Substitutions in an antibody Fv modelled against a HicB family antitoxin

The starting design was an antibody Fv sitting across a helix and neighbouring strands of a bacterial type II toxin-antitoxin HicB family antitoxin.

Target sequence: MNKVPQLTAVIEREGDSYVSTCQELDIVSQGDTVEGARENLVEAVEGFLEVASQSEIRRRLKKET

Starting Fv: VH: EVQLVQSGAEVKKPGASVKVSCKASGYTSTRYQIHWVRQAPGQGLEWIGGIDLKNGKTFYRRKFQGRVTMTADTSTSTVYMELSSLRSEDTAVYYCARVVHPTGPILLYWGQGTLVTVSS VL: DVQVTQSPSSLSASVGDRVTITCRSSQSVRDIYGRYPLSWYLHKPGKAPQLLIYEASSRASGVPDRFSGSGSGTDFTLTISSLQPEDFATYYCQQYDDHIFTFGQGTKVEIK

Predicted starting complex, target first:
Amino acid sequence: MNKVPQLTAVIEREGDSYVSTCQELDIVSQGDTVEGARENLVEAVEGFLEVASQSEIRRRLKKET
Amino acid sequence: EVQLVQSGAEVKKPGASVKVSCKASGYTSTRYQIHWVRQAPGQGLEWIGGIDLKNGKTFYRRKFQGRVTMTADTSTSTVYMELSSLRSEDTAVYYCARVVHPTGPILLYWGQGTLVTVSS
Amino acid sequence: DVQVTQSPSSLSASVGDRVTITCRSSQSVRDIYGRYPLSWYLHKPGKAPQLLIYEASSRASGVPDRFSGSGSGTDFTLTISSLQPEDFATYYCQQYDDHIFTFGQGTKVEIK
């Protein structure tokens, strides 16, 4: 019934590391490899969803639309 | 649904050791850290250290270095904190807490606390 | 080493009052994303500490709107806009830096 919004991971090389971004939630992470940066971003998104209020989550998702 | 359940209260004599357990439930990942914070009577919260369950790496406050050992049993989702050479000043409520990393580490989930009494 | 000092150490206030607690870090700490890893906790006797604010100003889930955090650099503030009877407790700020959690000494809020 309720749709889960699709979340996007953008990974960019920055010097000797990789920066990963979830643009819909405005969350940034990094890693020494592409896969590390992806995994760290997933962990950061999961942690945000555990701690953030529903109004904060909605606010961030609305900003992306 | 995440719960941290600690072992029961302990009474120890000076010079002894205490080992407090912290069992995590309602959580399926081993990609987290458990940290320990204590509060002595009439005092504030004091961070002791932590352990990363993924790789067993430990982080100890300098004050406790050499007296504290933290270990994990990932098969039971249980972390242990052992404090040796106990003194009366170590009388405190000891909390375990799970770190969550949204964009920086926070202590989001806390155990119920374990009273350790060191009496001469 | 980062040190954290709270002010005041204690205060008394009436229900409905606006309460302000300050926290000062010995050095400015930003994570690699430019955010301040400073948190506020509430602690009542016989209960576990409870997270109120993370990243200096973000309210944790389930925390009432009357709690707000602000500040930057080395100076941070917790504000309770309209004190309720259930808000008497000790409040702690906590700075994170490089695997180390440093708590302020606490501010005890007593209801008159």
């Amino acid at each position: 019934m309720n749709k889960v919004p699709q979340l996007t991971a953008v990974i960019e090389r920055e010097g000797d590391s990789y920066v990963s971004t979830c643009q819909e939630l405005d969350i940034v992470s990094q890693g020494d490899t592409v896969e590390g940066a992806r995994e760290n971003l997933v962990e950061a998104v999961e942690g945000f969803l555990e701690v953030a209020s529903q109004s904060e989550i909605r606010r961030r998702l609305k900003k992306e639309t | 649904e995440v719960q941290l359940v600690q072992s029961g209260a302990e009474v120890k004599k000076p010079g002894a050791s205490v080992k407090v357990s912290c069992k995590a439930s309602g959580y399926t990942s081993t990609r987290y850290q458990i940290h320990w914070v204590r509060q002595a009577p009439g005092q504030g919260l004091e961070w002791i250290g932590g352990i990363d369950l993924k790789n067993g790496k430990t982080f100890y406050r300098r004050k406790f270095q050499g007296r504290v050992t933290m270990t994990a049993d990932t098969s039971t989702s249980t972390v242990y904190m052992e404090l040796s050479s106990l003194r009366s000043e170590d009388t405190a409520v000891y909390y375990c807490a799970r770190v969550v990393h949204p964009t920086g580490p926070i202590l989001l989930y806390w155990g119920q606390g374990t009273l350790v009494t060191v009496s001469s | 080493d980062v040190q954290v000092t709270q002010s005041p150490s204690s205060l008394s206030a009436s229900v409905g009052d606006r309460v302000t607690i300050t926290c000062r870090s010995s050095q400015s700490v930003r994570d690699i994303y430019g955010r301040y890893p400073l948190s506020w906790y509430l602690h009542k006797p016989g209960k576990a500490p409870q997270l109120l604010i993370y990243e200096a100003s973000s309210r944790a889930s389930g925390v009432p709107d009357r709690f707000s955090g602000s500040g930057s650099g080395t100076d941070f503030t917790l504000t309770i806009s309209s004190l309720q009877p259930e808000d008497f407790a000790t409040y702690y700020c906590q700075q994170y830096d490089d695997h180390i959690f440093t708590f302020g000494q606490g501010t005890k809020v007593e209801i008159k």

HC and LC mark the antibody's heavy and light chains, each numbered sequentially. The third HC loop lay against target helix residues G47, F48, E50 and V51, with HC R98 and HC Y109 making polar contacts to target E50. HC R31 formed a salt bridge with target E43. LC Y54 and LC S61 met target V51, while the first LC loop reached the target strand from V28 to Q30.

All structures and outcomes here are a model's predictions, plausible but not experimentally checked. Each candidate was compared with the template, meaning the best design up to that point.

Candidate 1 combined HC P102G, HC G104H and LC I32L. The proline had rested on target F48 and V51 and the isoleucine on target Q30, while the glycine had no stable contact. Predicted binding was about the same, so the template stayed. HC G102 only grazed the helix, whereas LC L32 reached target S29 as well as Q30, so a loss and a gain may have cancelled.

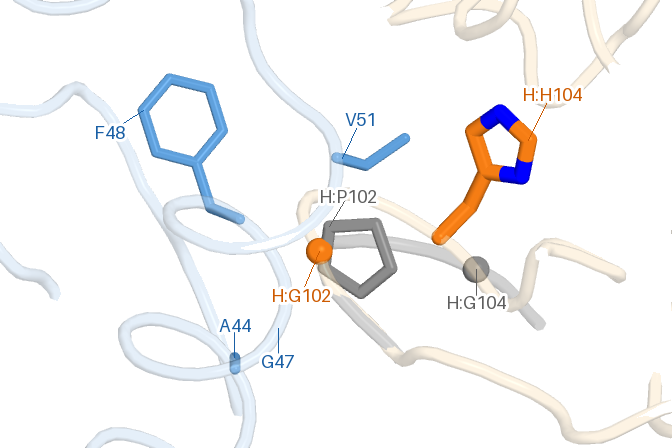
HC P102G and HC G104H near target A44, G47, F48 and V51, with old side chains gray, new ones orange and target residues blue. These views use one predicted model apiece and draw its polar contacts as dashes; only those that persist from model to model count as bonds in the text.

Candidate 2 was HC L108K, replacing a leucine that lay against target E50 and V51. It was predicted to bind more weakly. No reliable pose emerged, but a charge may be poorly tolerated beside that valine, even with a glutamate nearby.

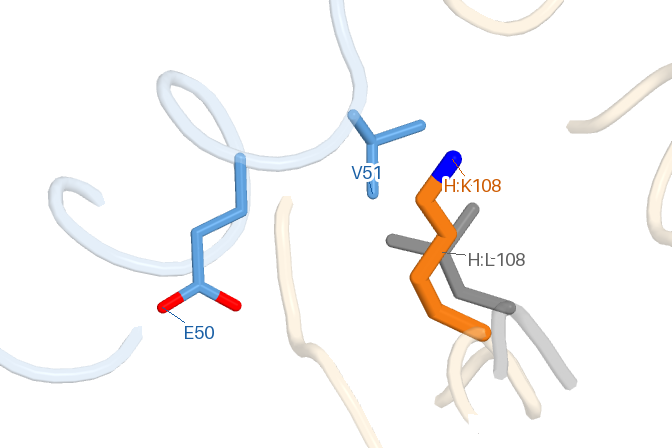
HC L108K beside target E50 and V51.

Candidate 3 carried HC T30K, LC I32F and LC Y96H. Of the old residues, only the isoleucine had a lasting contact, with target Q30. Predicted binding hardly moved. LC F32 merely brushed that glutamine, and the salt bridge from HC R31 to target E43 disappeared, suggesting it mattered little.

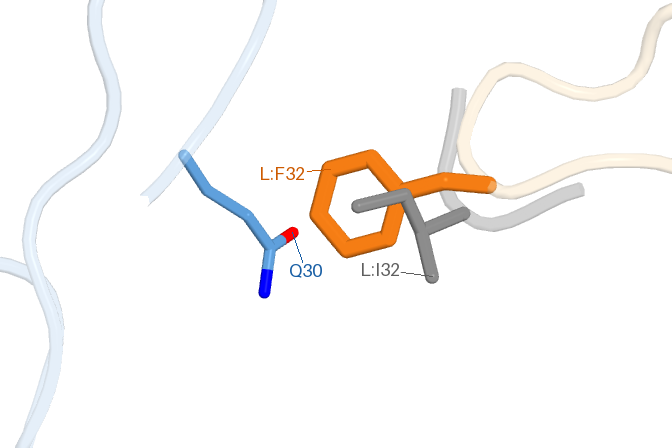
LC I32F beside target Q30.

Candidate 4, LC H99G, removed a histidine with no regular target partner. It was predicted to bind about as tightly as the template. The glycine made no contact either, and a new one between HC H101 and target E43 apparently added little.

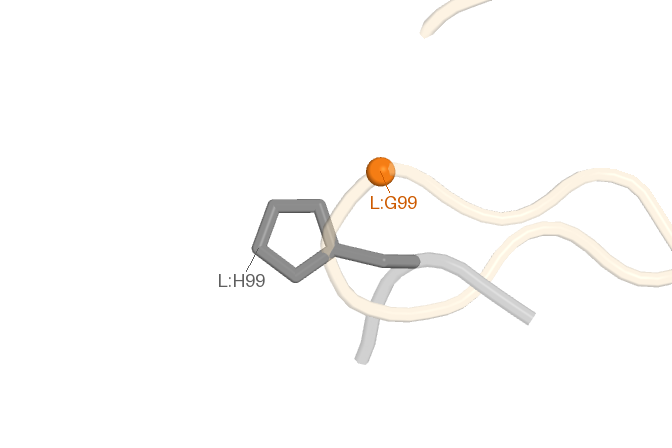
LC H99G, with no target residue close enough to draw.

Candidate 5 joined HC V100H, HC I106V and LC R35M. The valine had sat on target G47, the isoleucine on target V51, and the arginine had skimmed target D26 and V28. The combination was predicted to bind more weakly and could not be placed with confidence. Histidine may have crowded the close approach to the helix, though no substitution was tested alone.

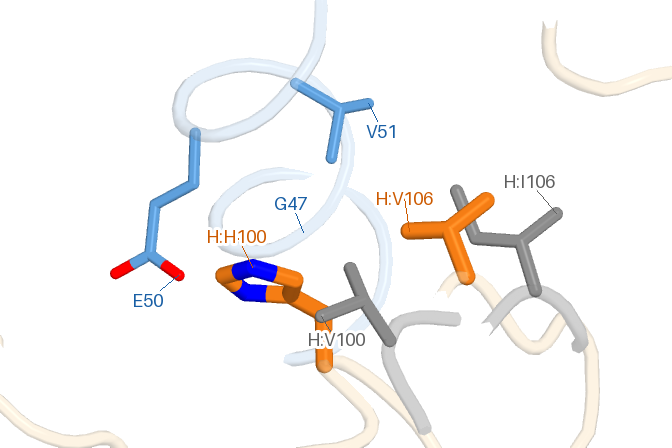
HC V100H and HC I106V near target G47, E50 and V51.

Candidate 6 comprised HC L108R, LC R59T and LC S61A. The leucine had contacted target E50 and V51, the arginine had grazed target V51 and S53, and the serine had shared a backbone hydrogen bond with target V51. This design was predicted to bind more weakly, with an uncertain pose. That fitted a dislike of positive charge at HC 108, although the LC changes could have contributed.

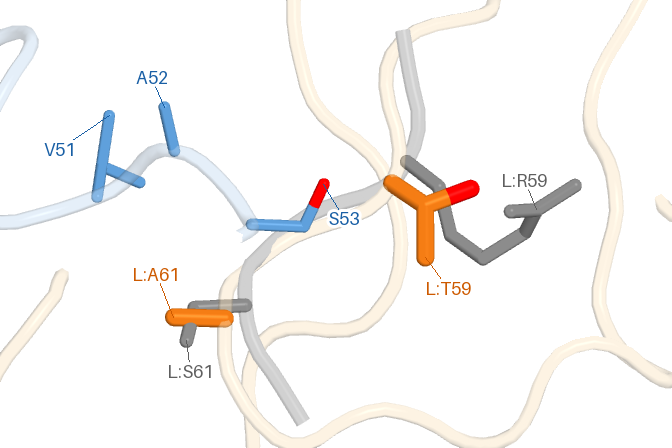
LC S61A and LC R59T near target V51, A52 and S53.

Candidate 7 was LC S61T, at the serine bonded to the backbone of target V51. Predicted binding stayed level. Threonine kept that bond, as expected for a main-chain interaction, and also leaned on the valine. LC R35 gained a hydrogen bond to the backbone of target D26 without evident benefit.

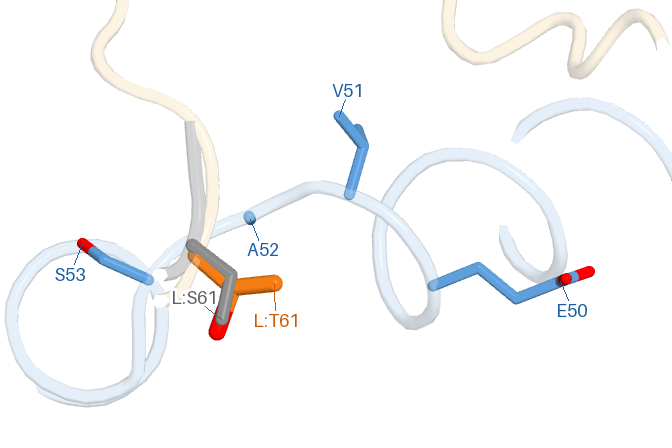
LC S61T near target E50, V51, A52 and S53.

In candidate 8, LC R35Y replaced the arginine at the fringe of target D26 and V28. It was predicted to bind neither more tightly nor more weakly. Tyrosine scarcely reached target D26, HC H101 met target E43, and HC R31 lost its salt bridge. One marginal contact at LC 35 seemed as good as another.

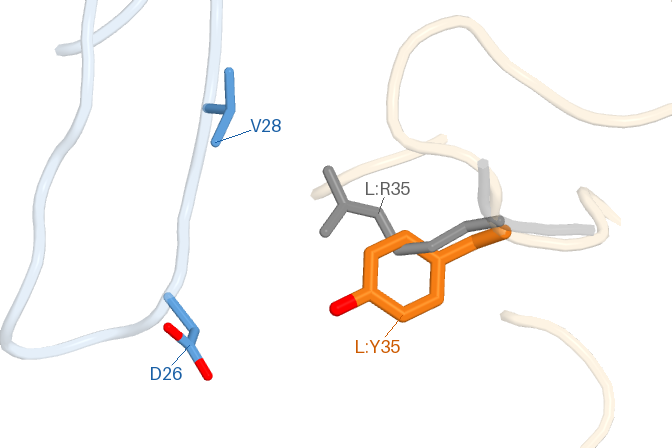
LC R35Y near target D26 and V28.

Candidate 9 took HC T30K alone, at a threonine with no persistent contact. Predicted binding was essentially unchanged. The lysine found no partner, and the neighbouring HC R31 again let go of target E43, further evidence that this bridge was dispensable.

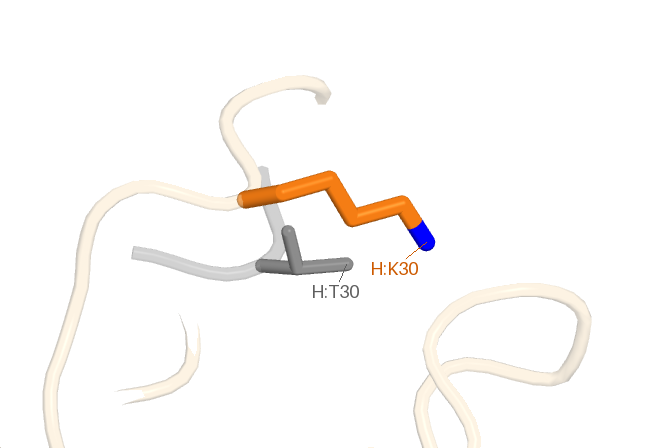
HC T30K, with no target residue within drawing range.

Candidate 10 was LC Y54F, removing the hydroxyl from a framework tyrosine that rested on target V51. It was predicted to bind far more tightly and became the template. Phenylalanine contacted target F48, V51 and A52, and LC R35 settled against target D26 with a salt bridge and a hydrogen bond to its backbone. Burying a hydroxyl without a partner is costly, so its removal probably let the ring sit better on this nonpolar patch.

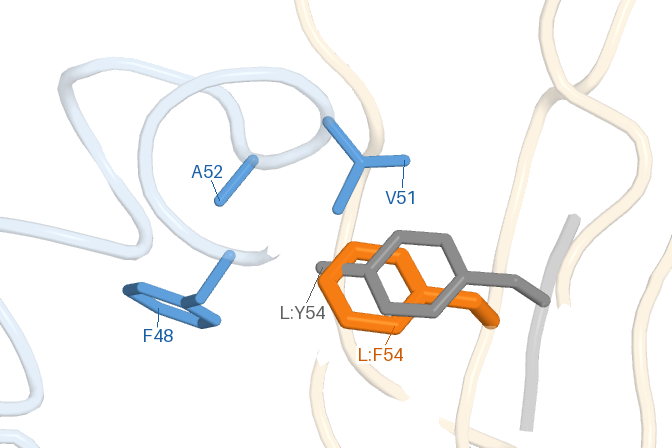
LC Y54F beside target F48, V51 and A52.

Candidate 11 combined HC P102G, LC F54Y and LC Y96H. The proline had touched target F48 and V51, the phenylalanine those two plus target A52, and LC Y96 nothing consistently. It was predicted to bind far more weakly, with no dependable pose. The restored hydroxyl was the likeliest cause given candidate 10, but its share was not isolated here.

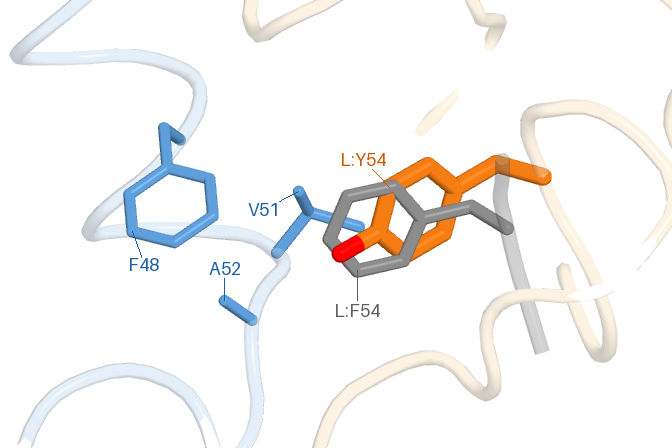
LC F54Y beside target F48, V51 and A52.

Candidate 12 was LC I32F, where isoleucine now only brushed target Q30. There was no appreciable change in predicted binding. The ring made glancing contact with target V19 and Q30, so the extra bulk apparently went unused.

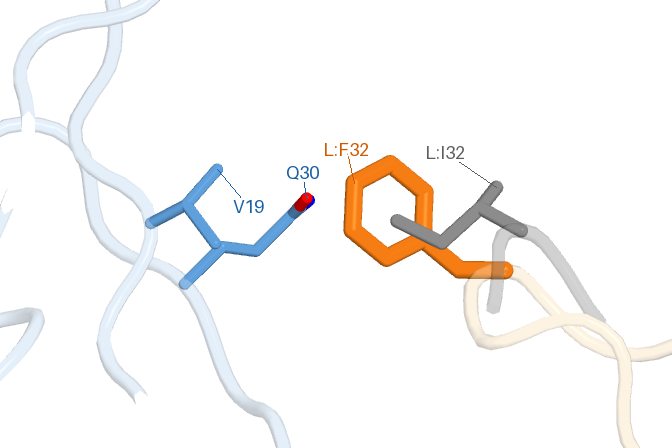
LC I32F near target V19 and Q30.

Candidate 13 carried HC P102L, LC S58Y and LC S61F. The proline had lain on target F48 and V51, LC S58 had hydrogen bonded to target E56 and R60, and LC S61 had held the backbone of target V51. The trio was predicted to bind far more weakly. HC L102 retained only target F48, and LC Y58 touched target E56 but lost both hydrogen bonds. LC F61 kept its backbone bond, while a salt bridge between LC E55 and target R60 vanished. The added bulk probably disrupted this polar cluster.

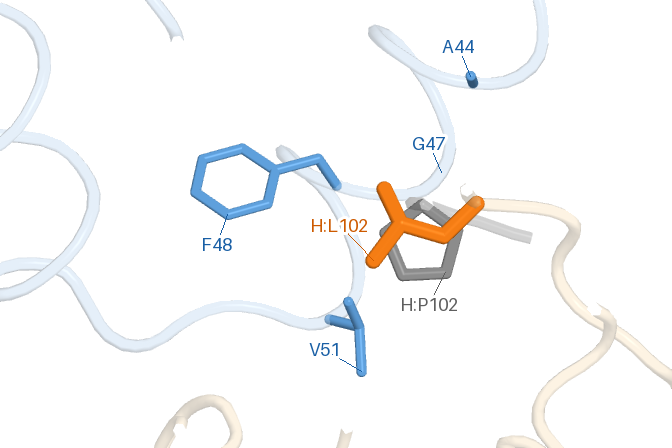
HC P102L near target A44, G47, F48 and V51.

Candidate 14 brought together HC Y109I, LC I32Y and LC R35D. The tyrosine had hydrogen bonded to target E50, the isoleucine had grazed target Q30, and the arginine had paired with target D26, though close to the like charge of target R60. It was predicted to bind far more weakly, and its placement was unresolved. Losing the tyrosine's bond and facing one aspartate with another were both plausible causes.

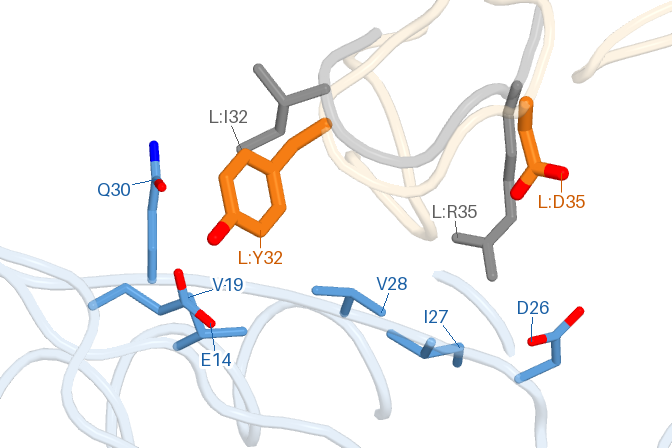
LC I32Y and LC R35D near target E14, V19, D26, I27, V28 and Q30.

Candidate 15 consisted of HC P102A, HC G104H and LC I32F. Beforehand, the proline met target F48 and V51, the glycine had no steady partner, and the isoleucine just reached target Q30. Predicted to bind more tightly, it became the template with all three substitutions. HC A102 sat on target G47 and F48, LC F32 pressed on target Q30, and HC H104 stayed free. Contact with target E50 passed from HC L108 to HC V100, and HC H101 met target E43. Since LC I32F alone had been neutral, a reseated HC loop was a reasonable explanation, perhaps acting together with the ring.

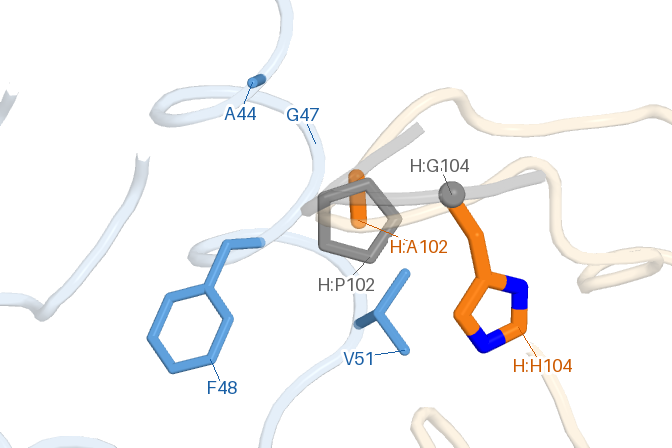
HC P102A and HC G104H near target A44, G47, F48 and V51.

Candidate 16 was HC T103Y, at a threonine lightly touching target I27, F48 and R60. It was predicted to bind far more weakly. Yet tyrosine contacted target D26, I27, F48 and R60, and hydrogen bonded to target R60 and the backbone of target L25 and D26. These contacts did not explain the loss, although fitting the large ring may have strained the loop.

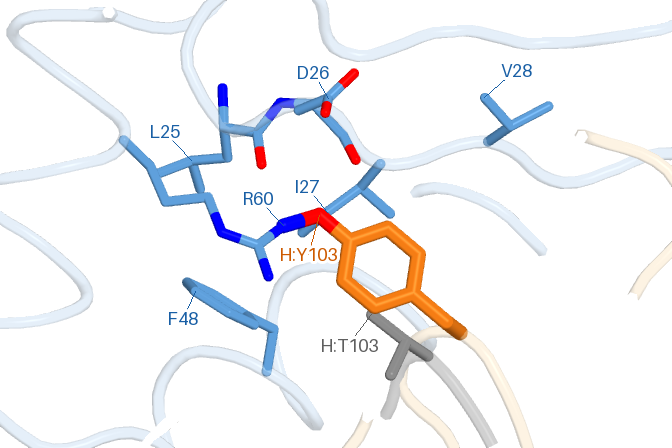
HC T103Y among target L25, D26, I27, V28, F48 and R60.

With LC F54M, candidate 17 replaced the ring covering target F48, V51 and A52. The resulting Fv was predicted to bind far more weakly. Methionine reached the same residues, but HC V100 lost target E50 and HC I106 lost target V51. Nonpolar character alone seemed insufficient, and a rigid, flat ring may have supported the nearby HC loop.

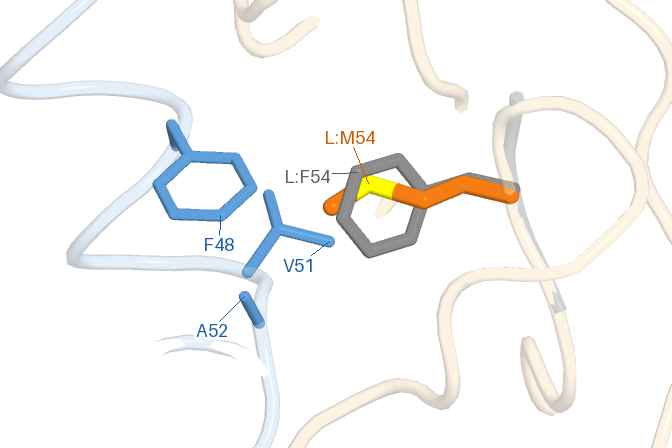
LC F54M beside target F48, V51 and A52.

Candidate 18 was LC D31P, at an aspartate with no sustained target contact. It was predicted to bind more tightly and was kept. Proline made no steady contact itself, but LC F32 spread onto target V28 and S29, and LC Y33 hydrogen bonded to target E14. HC V100 lost target E50, and LC R35 lost its bond to the backbone of target D26. Proline restricts the backbone, so it probably held the loop in a shape that presented its aromatic neighbours better.

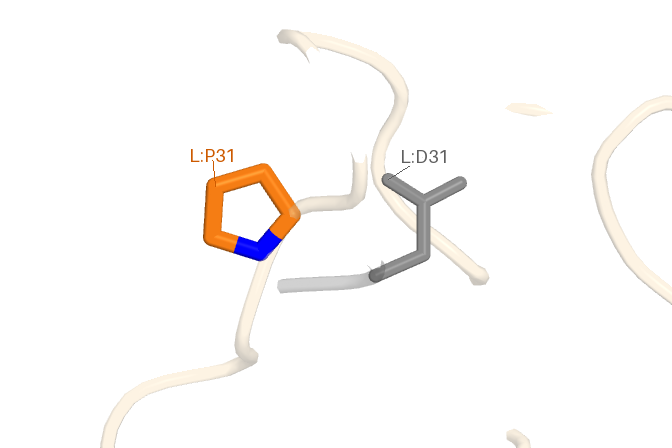
LC D31P, with the old binder laid onto the new pose and no target residue close enough to draw.

Candidate 18 was the best overall, carrying HC P102A, HC G104H, LC D31P, LC I32F and LC Y54F. It was predicted to bind far more tightly than the start, with a confidently modelled interface.

Final Fv: VH: EVQLVQSGAEVKKPGASVKVSCKASGYTSTRYQIHWVRQAPGQGLEWIGGIDLKNGKTFYRRKFQGRVTMTADTSTSTVYMELSSLRSEDTAVYYCARVVHATHPILLYWGQGTLVTVSS VL: DVQVTQSPSSLSASVGDRVTITCRSSQSVRPFYGRYPLSWYLHKPGKAPQLLIFEASSRASGVPDRFSGSGSGTDFTLTISSLQPEDFATYYCQQYDDHIFTFGQGTKVEIK

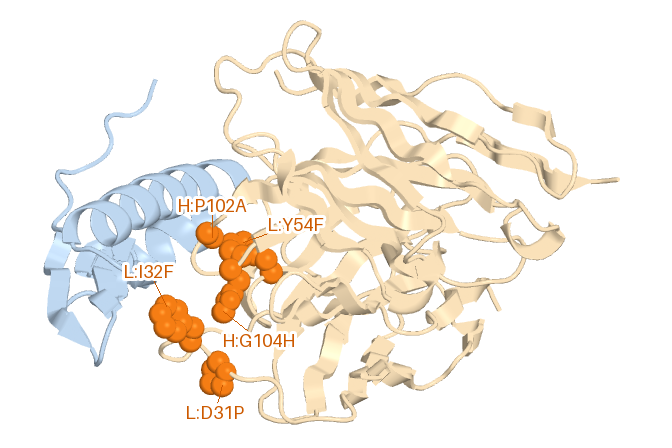
The final complex, with the target pale blue, the binder pale orange and side chains that differ from the start as orange spheres.

The predictions favored close nonpolar cover over target G47, F48, V51 and A52. The clearest preference was phenylalanine at LC 54, accompanied by HC V100, I106 and L108 and a small alanine at HC 102, though that alanine was never tested alone. On the target strands, they favored aromatic LC F32 and Y33 preceded by proline at LC 31.

Around that core, the favored design matched the target's polar groups: HC R98 and Y109 with target E50, LC R35 with target D26, LC E55 with target R60, and LC S58 with target E56 and R60. LC 61 bonded through its backbone and accepted serine or threonine, while the salt bridge to target E43 appeared optional.

The predictions argued against tyrosine or methionine at LC 54, positive charge at HC 108 and tyrosine at HC 103. Less certainly, because the substitutions came in groups, they also disfavored extra bulk at HC 100, HC 102 or LC 58, an acid at LC 35, and loss of the tyrosine at HC 109.